Substitutions in a nanobody against an AlpA family regulator

The target is an AlpA family transcriptional regulator from Rhodanobacteraceae, possibly just one domain of it. The site is mostly helical, running from F54, D57, A58 and R61 through a patch of small residues at A65, G66 and A67 to D71, L75, Q78, Q79 and N82.

Target sequence: MQSAPARQPLQWLRLPDLITRRRRSRSATYRDIEDGLFPPPVRLGANSSVWPEFEVDAIDRARLAGASDDDIRALVAQQVQNRKAAA

Starting nanobody: QVQLQESGGGLVQAGGSLRLSCAASGSLENIFMLGWYRQAPGKLRELVAAIFFSGSTSYADSVKGRFTISRDNAKNTVYLQMNSLKAEDTAVYYCNAESLTFYSYEQYWGQGTQVTVSS

Predicted starting complex, target first:
């Protein structure tokens, strides 16, 4: 059994977590998704949507560093592509 | 895993110029942002400049017009050209890379290089 340095487990956020954290409403969140400014959810079932916390963290870091909306769109596109590569 | 090594720091007179380099090695394919931060004694680490995957840049107000961030993808190196240096620019300067993988968001930092601006 190989032992590696501890990694943070994958953390999922639900919509109420996002609303609290980002201070944006449900409708604003889905408009951001439509505008390419936030990644789409991962569906766990018909009425269950989650977001990987590390994707949200990356967006927050880029915004703090002064990223434009176009920079955020590029980051979101990469996030979506990364999900497909891992499937 | 990205390893970052800064160079080019040192002592310089006010009004002078200095160019910092940050050589990056390891797996670079998921880097979405590179940057320079600085920390003066008794102060918090602050962003100086960032360059994004698109090539766009951002600067702290205190350095805008005096500092320029750039990158050379062939050499895997990011630069900070610092002109018209002031005493307030004295700090340890850190190179930063931020990556996004399937499983994680990762931050990488160099060990820092000292810049001292004498009056």
């Amino acid at each position: 059994m190989q032992s590696a340095p501890a990694r943070q487990p994958l953390q999922w956020l639900r919509l109420p977590d996002l609303i609290t954290r980002r201070r944006r409403s449900r409708s604003a969140t889905y408009r951001d998704i439509e505008d390419g400014l936030f990644p789409p959810p991962v569906r766990l079932g018909a009425n269950s949507s989650v977001w990987p916390e590390f994707e949200v963290d990356a967006i927050d870091r880029a915004r703090l560093a002064g990223a434009s909306d176009d920079d955020i769109r590029a980051l979101v596109a990469q996030q979506v592509q990364n999900r497909k590569a891992a499937a | 895993q990205v390893q970052l090594q800064e160079s080019g720091g040192g002592l310089v007179q006010a009004g002078g110029s200095l160019r910092l380099s940050c050589a990056a090695s390891g797996s670079l394919e998921n880097i979405f942002m590179l940057g320079w931060y600085r920390q003066a004694p008794g102060k918090l680490r602050e962003l100086v400049a960032a360059i994004f995957f698109s090539g766009s840049t951002s600067y702290a107000d205190s350095v805008k017009g005096r500092f320029t961030i750039s990158r050379d993808n062939a050499k895997n190196t990011v630069y900070l050209q610092m002109n018209s240096l002031k005493a307030e620019d004295t700090a340890v300067y850190y190179c930063n890379a931020e990556s996004l993988t399937f499983y994680s968001y990762e931050q990488y930092w160099g060990q820092g290089t000292q810049v001292t601006v004498s009056s």

Numbering is sequential along each chain, with no antibody scheme. All structures and binding effects here are computational predictions, with no experimental measurement behind them. Each trial modifies the incumbent, the best design so far, and is compared with it.

Trial 1 is F32->N/F52->Y, predicted to be strongly affinity-reducing. In the incumbent, CDR1's F32 rests on target A58 and L75, while CDR2's F52 covers target A65, G66, A67 and D71. The variant cannot be placed confidently. Losing a hydrophobic ring or crowding in a hydroxyl could each be responsible.

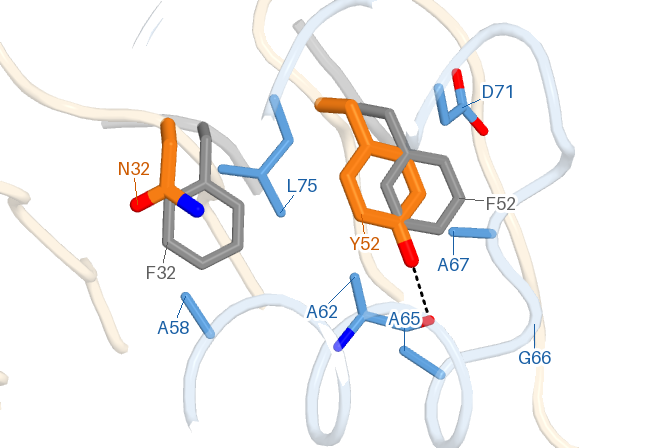
F32->N/F52->Y near target A58, L75 and A65 to A67, with old side chains gray, new ones orange and target residues blue. Dashes in these pictures mark polar contacts in a single prediction; the text goes by what most predictions agree on, which may be fewer bonds.

Trial 2, L100->V in CDR3, gives a variant predicted to bind more tightly than the incumbent. Valine keeps leucine's contacts with target F54 and Q79 and the backbone hydrogen bond to N82, and adds target A58. The shorter branched side chain probably seats better here. V100 is carried forward.

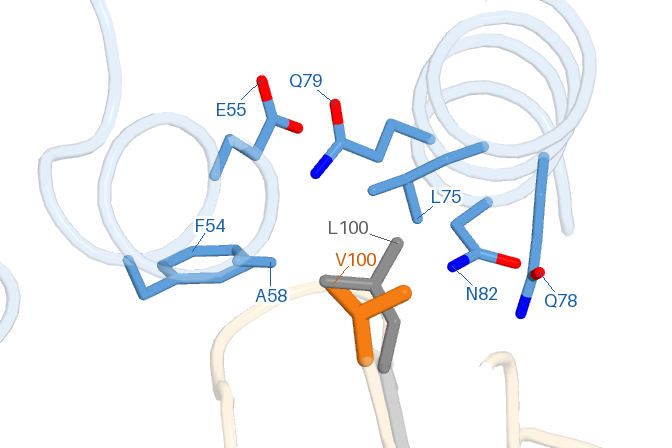
L100->V among target F54, A58, Q79 and N82.

In trial 3, F52->R/S56->N produces much weaker predicted binding. The ring over target A65 to A67 and the serine hydrogen-bonded to target D71 both go, and no reliable pose emerges. Arginine might seem a natural partner for D71, but it plausibly makes a poor cover for the neighboring alanines.

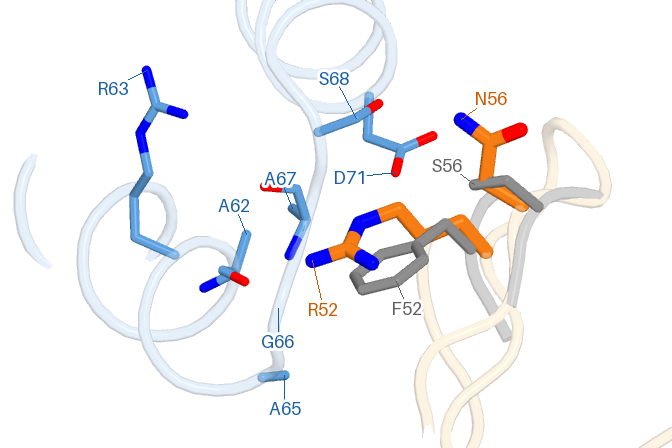
F52->R/S56->N laid onto the earlier design's pose, near target A65 to A67 and D71.

Trial 4, S56->T/Y105->L, is computed to be roughly affinity-neutral. Threonine preserves the hydrogen bond to target D71. In CDR3, Y105 spans target F54, D57, A58 and R61, hydrogen-bonding to the last, whereas leucine reaches only D57 and A58. Binder Y37 also loses its bond to R61, but binder Q107 moves against that arginine, perhaps compensating. The incumbent stays.

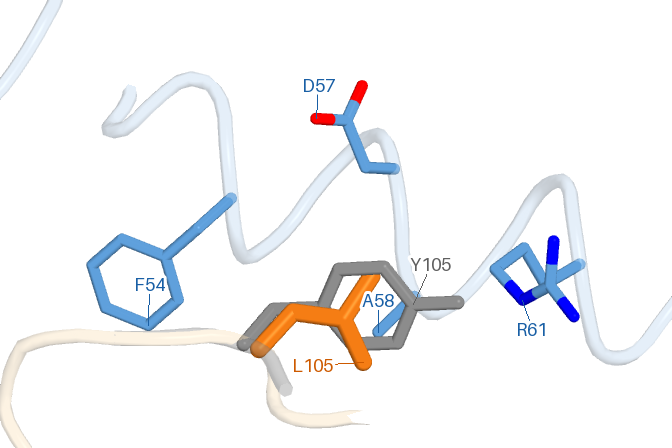
Y105->L beside target F54, D57, A58 and R61.

The V100->P/S104->E variant of trial 5 is predicted to bind far less tightly. Proline shifts to target L75 and Q78, giving up valine's contacts, including the backbone hydrogen bond to N82. Position 104 stays peripheral, and binder M33 leaves target R61 and A62. Proline's rigid backbone is a reasonable suspect, though it is not tested alone.

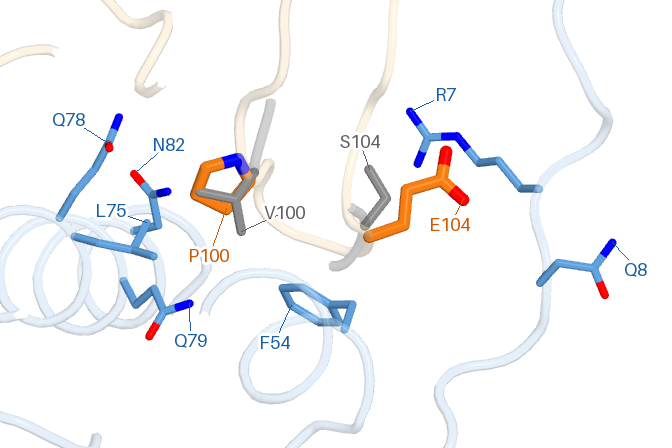
V100->P/S104->E near target F54, L75, Q78 and N82.

What Y103->M/Y105->V produces in trial 6 is much weaker modelled binding. Position 103 only grazes the target either way. V105 still touches target F54, A58 and R61, but loses D57 and tyrosine's hydrogen bond. Binder Y37 and M33 both let go of R61, so the damage may come from a wider loosening around that arginine.

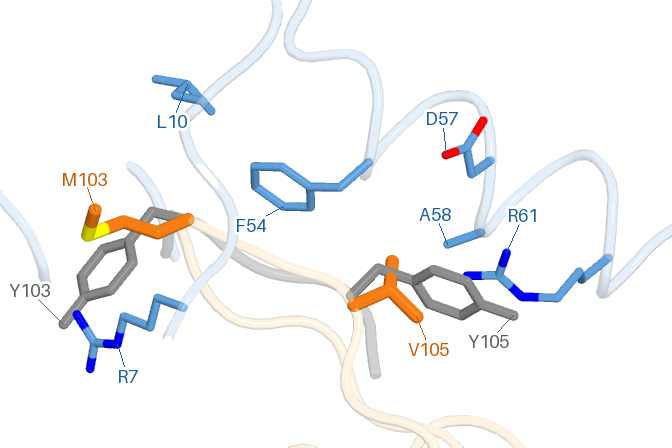
Y103->M/Y105->V near target F54, D57, A58 and R61.

Trial 7, N30->Y/Q107->K, comes out approximately neutral for predicted affinity. In CDR1, N30 just brushes target Q78 and N82, while tyrosine lies against N82 and makes a backbone hydrogen bond to Q78. Position 107 remains marginal to target R61. The added contacts bring no net benefit, and neither substitution is kept.

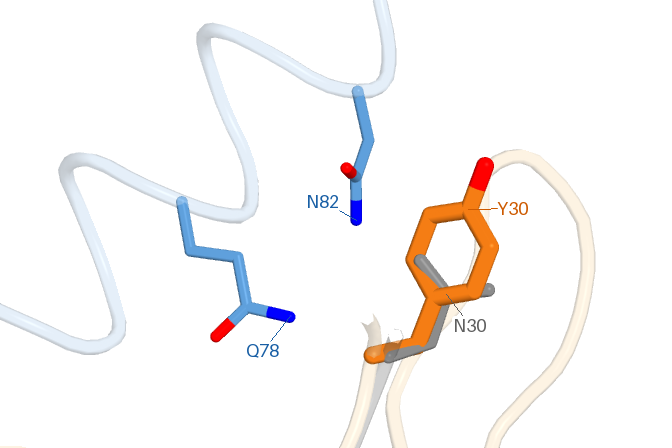
N30->Y beside target Q78 and N82.

Trial 8's T101->I/Y103->L variant is expected to bind less tightly. Both original CDR3 residues sit at the edge of the site. L103 picks up target A86, but binder V100 loses target F54 and Q79. Peripheral residues may therefore matter through how they position their neighbors.

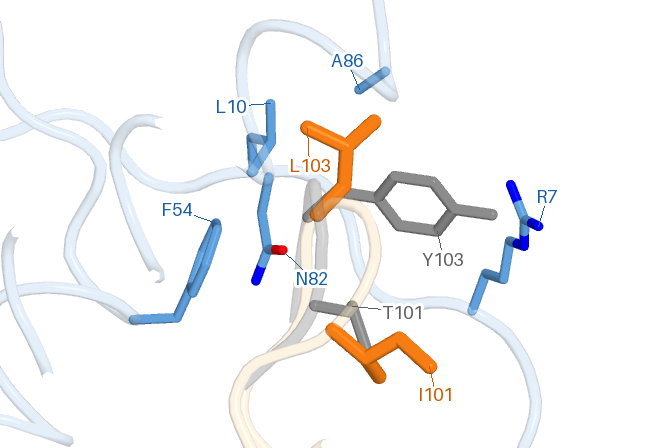
T101->I/Y103->L near target F54, N82 and A86.

In trial 9, S104->K/Y105->E weakens predicted binding sharply. Position 104 again only skims target F54. E105 forms a salt bridge with target R61, but gives up tyrosine's broad coverage and sits near the like-charged target D57. Binder M33 and Y37 also lose R61. Repulsion and lost packing seem to outweigh the new ion pair.

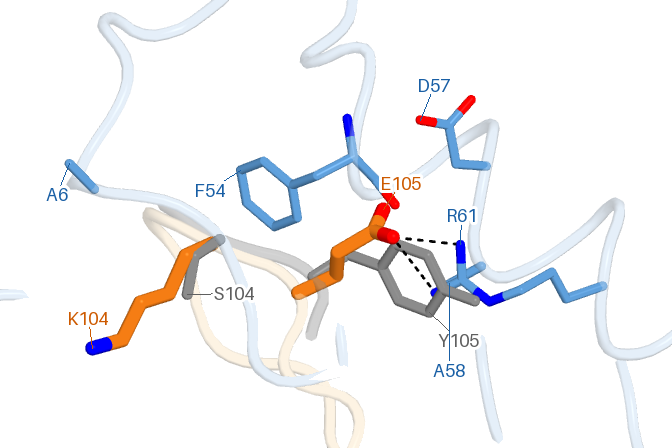
S104->K/Y105->E near target F54, D57 and R61.

Trial 10, F52->G alone, is classed as strongly affinity-reducing in the prediction. With the ring gone from target A65, G66, A67 and D71, the complex cannot be modelled with confidence. This isolates position 52 and suggests that the flat patch needs a large side chain over it.

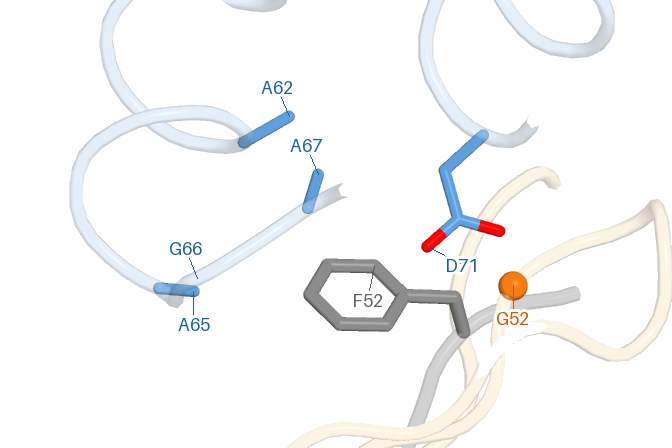
F52->G beside target A65, G66, A67 and D71.

Trial 11, S58->G in CDR2, is predicted to bind less tightly than the incumbent. Serine hydrogen-bonds to the backbone of target A65 and touches G66, while glycine hardly reaches A65. The small hydroxyl appears useful because it satisfies exposed backbone where the target offers little side chain to grip.

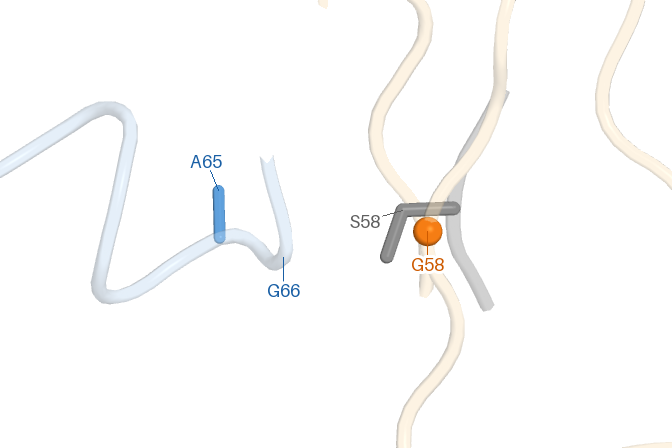
Binder S58->G beside target A65 and G66.

Trial 12, E98->L/S104->A, yields much weaker computed binding. In CDR3, leucine still lies against target R61 but cannot reproduce glutamate's salt bridge, and binder M33 slips off R61 and A62. Position 104 remains marginal, making the lost charge the likelier cause.

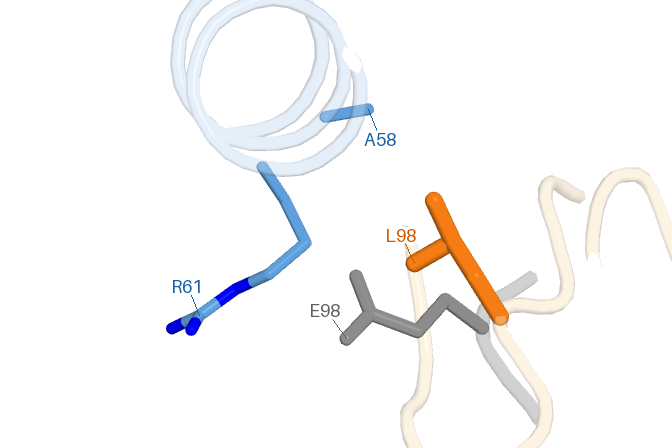
E98->L beside target A58 and R61.

Trial 13 is F52->N/V100->H, with a large predicted loss of affinity. It replaces the ring over target A65 to A67 and the valine against target F54, A58 and Q79 with more polar residues, leaving no trustworthy pose. Losing F52 could suffice, so little can be concluded about histidine.

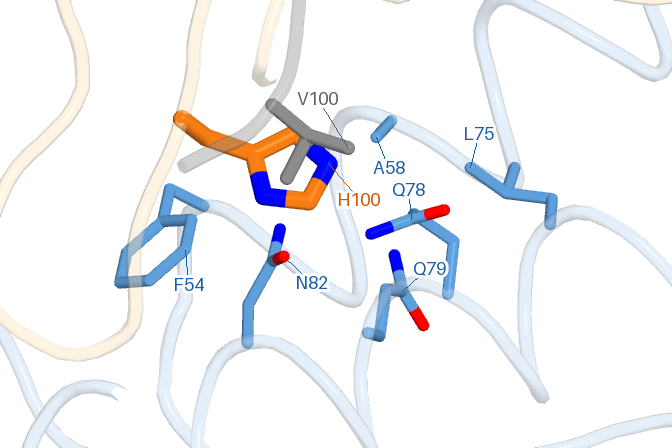
V100->H near target F54, A58, Q79 and N82.

The E98->D/F102->R variant in trial 14 is predicted to bind more tightly. Aspartate retains the salt bridge to target R61, and binder N96 gains a hydrogen bond to that arginine. R102 keeps phenylalanine's contact with target N82 and adds a hydrogen bond to the backbone of A85. Either substitution could be helping, and both are carried forward.

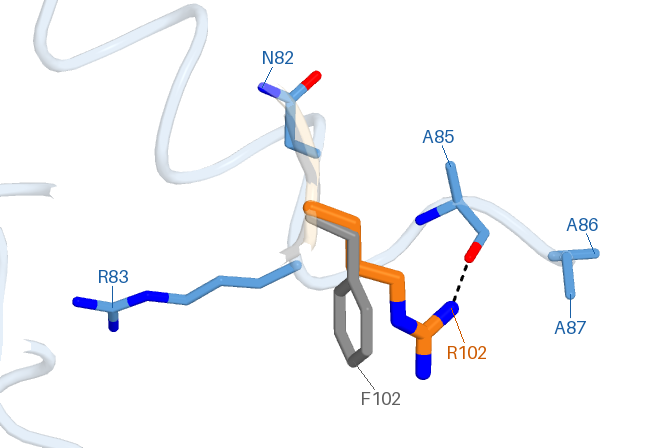
F102->R near target N82, R83 and A85.

In trial 15, N30->G/S54->T produces tighter predicted binding. Glycine gives up the backbone hydrogen bond that N30 now makes to target Q78, while binder T54 keeps serine's bond to target D71. Binder F53 gains target L75 and Q78, and F52 gains A62. CDR2 may be settling more closely, though neither substitution can take sole credit. Both join the incumbent.

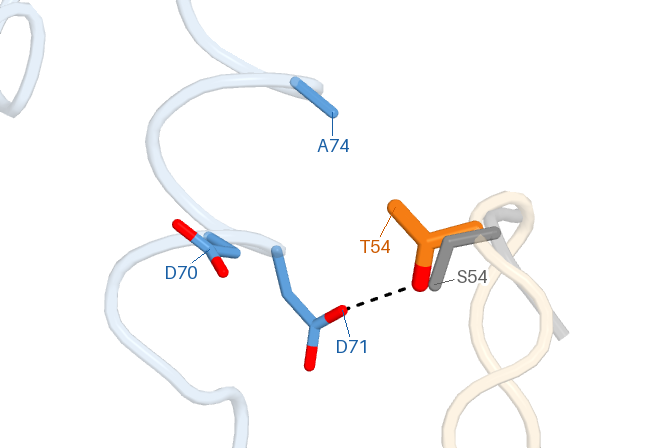
Binder S54->T near target D70, D71 and A74.

Trial 16, E106->N in CDR3, is computed to be about affinity-neutral. Neither residue touches the target consistently. Binder V100 loses its backbone hydrogen bond to target N82 without evident cost, and the incumbent stays.

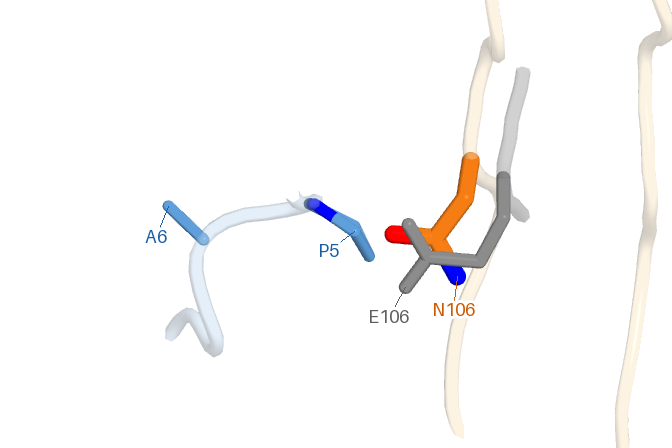
E106->N with target P5 and A6.

The best design overall carries N30->G/S54->T/E98->D/L100->V/F102->R. It has a confidently modelled interface and is predicted to bind far better than the starting nanobody.

Final nanobody: QVQLQESGGGLVQAGGSLRLSCAASGSLEGIFMLGWYRQAPGKLRELVAAIFFTGSTSYADSVKGRFTISRDNAKNTVYLQMNSLKAEDTAVYYCNADSVTRYSYEQYWGQGTQVTVSS

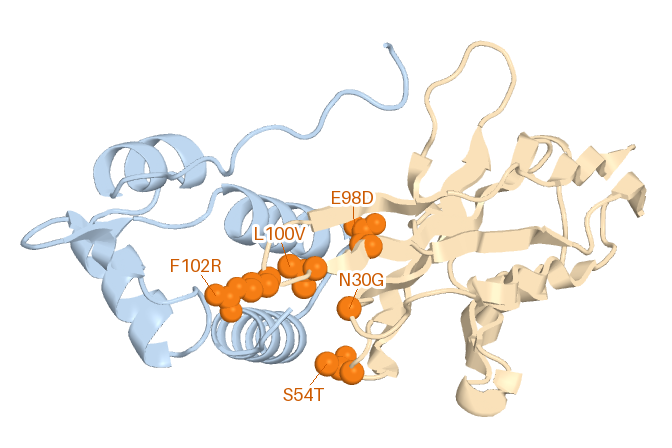
The whole final complex, with the target pale blue, the binder pale orange and side chains that differ from the start as orange spheres.

The predictions favor phenylalanine at binder position 52 over the target's A65 to A67 patch, supported by S58 bonding to the backbone. Small hydroxyl residues at binder 54 and 56 suit target D71, while binder F32 and F53 cover target L75. Target R61 is best served by an acid at binder 98, surrounded by M33, Y37, N96 and Y105. A compact hydrophobe, valine, suits binder 100 against target F54 and Q79, and R102 can reach the backbone around target A85.

The predictions argue against replacing F52 or stripping the side chain from S58. On evidence from paired substitutions, they also disfavor losing the charge at 98, proline at 100, and valine or glutamate at 105, although leucine there is tolerated alongside T56. Take care with anything that pulls binder M33 off target R61, a recurring feature of the large predicted losses.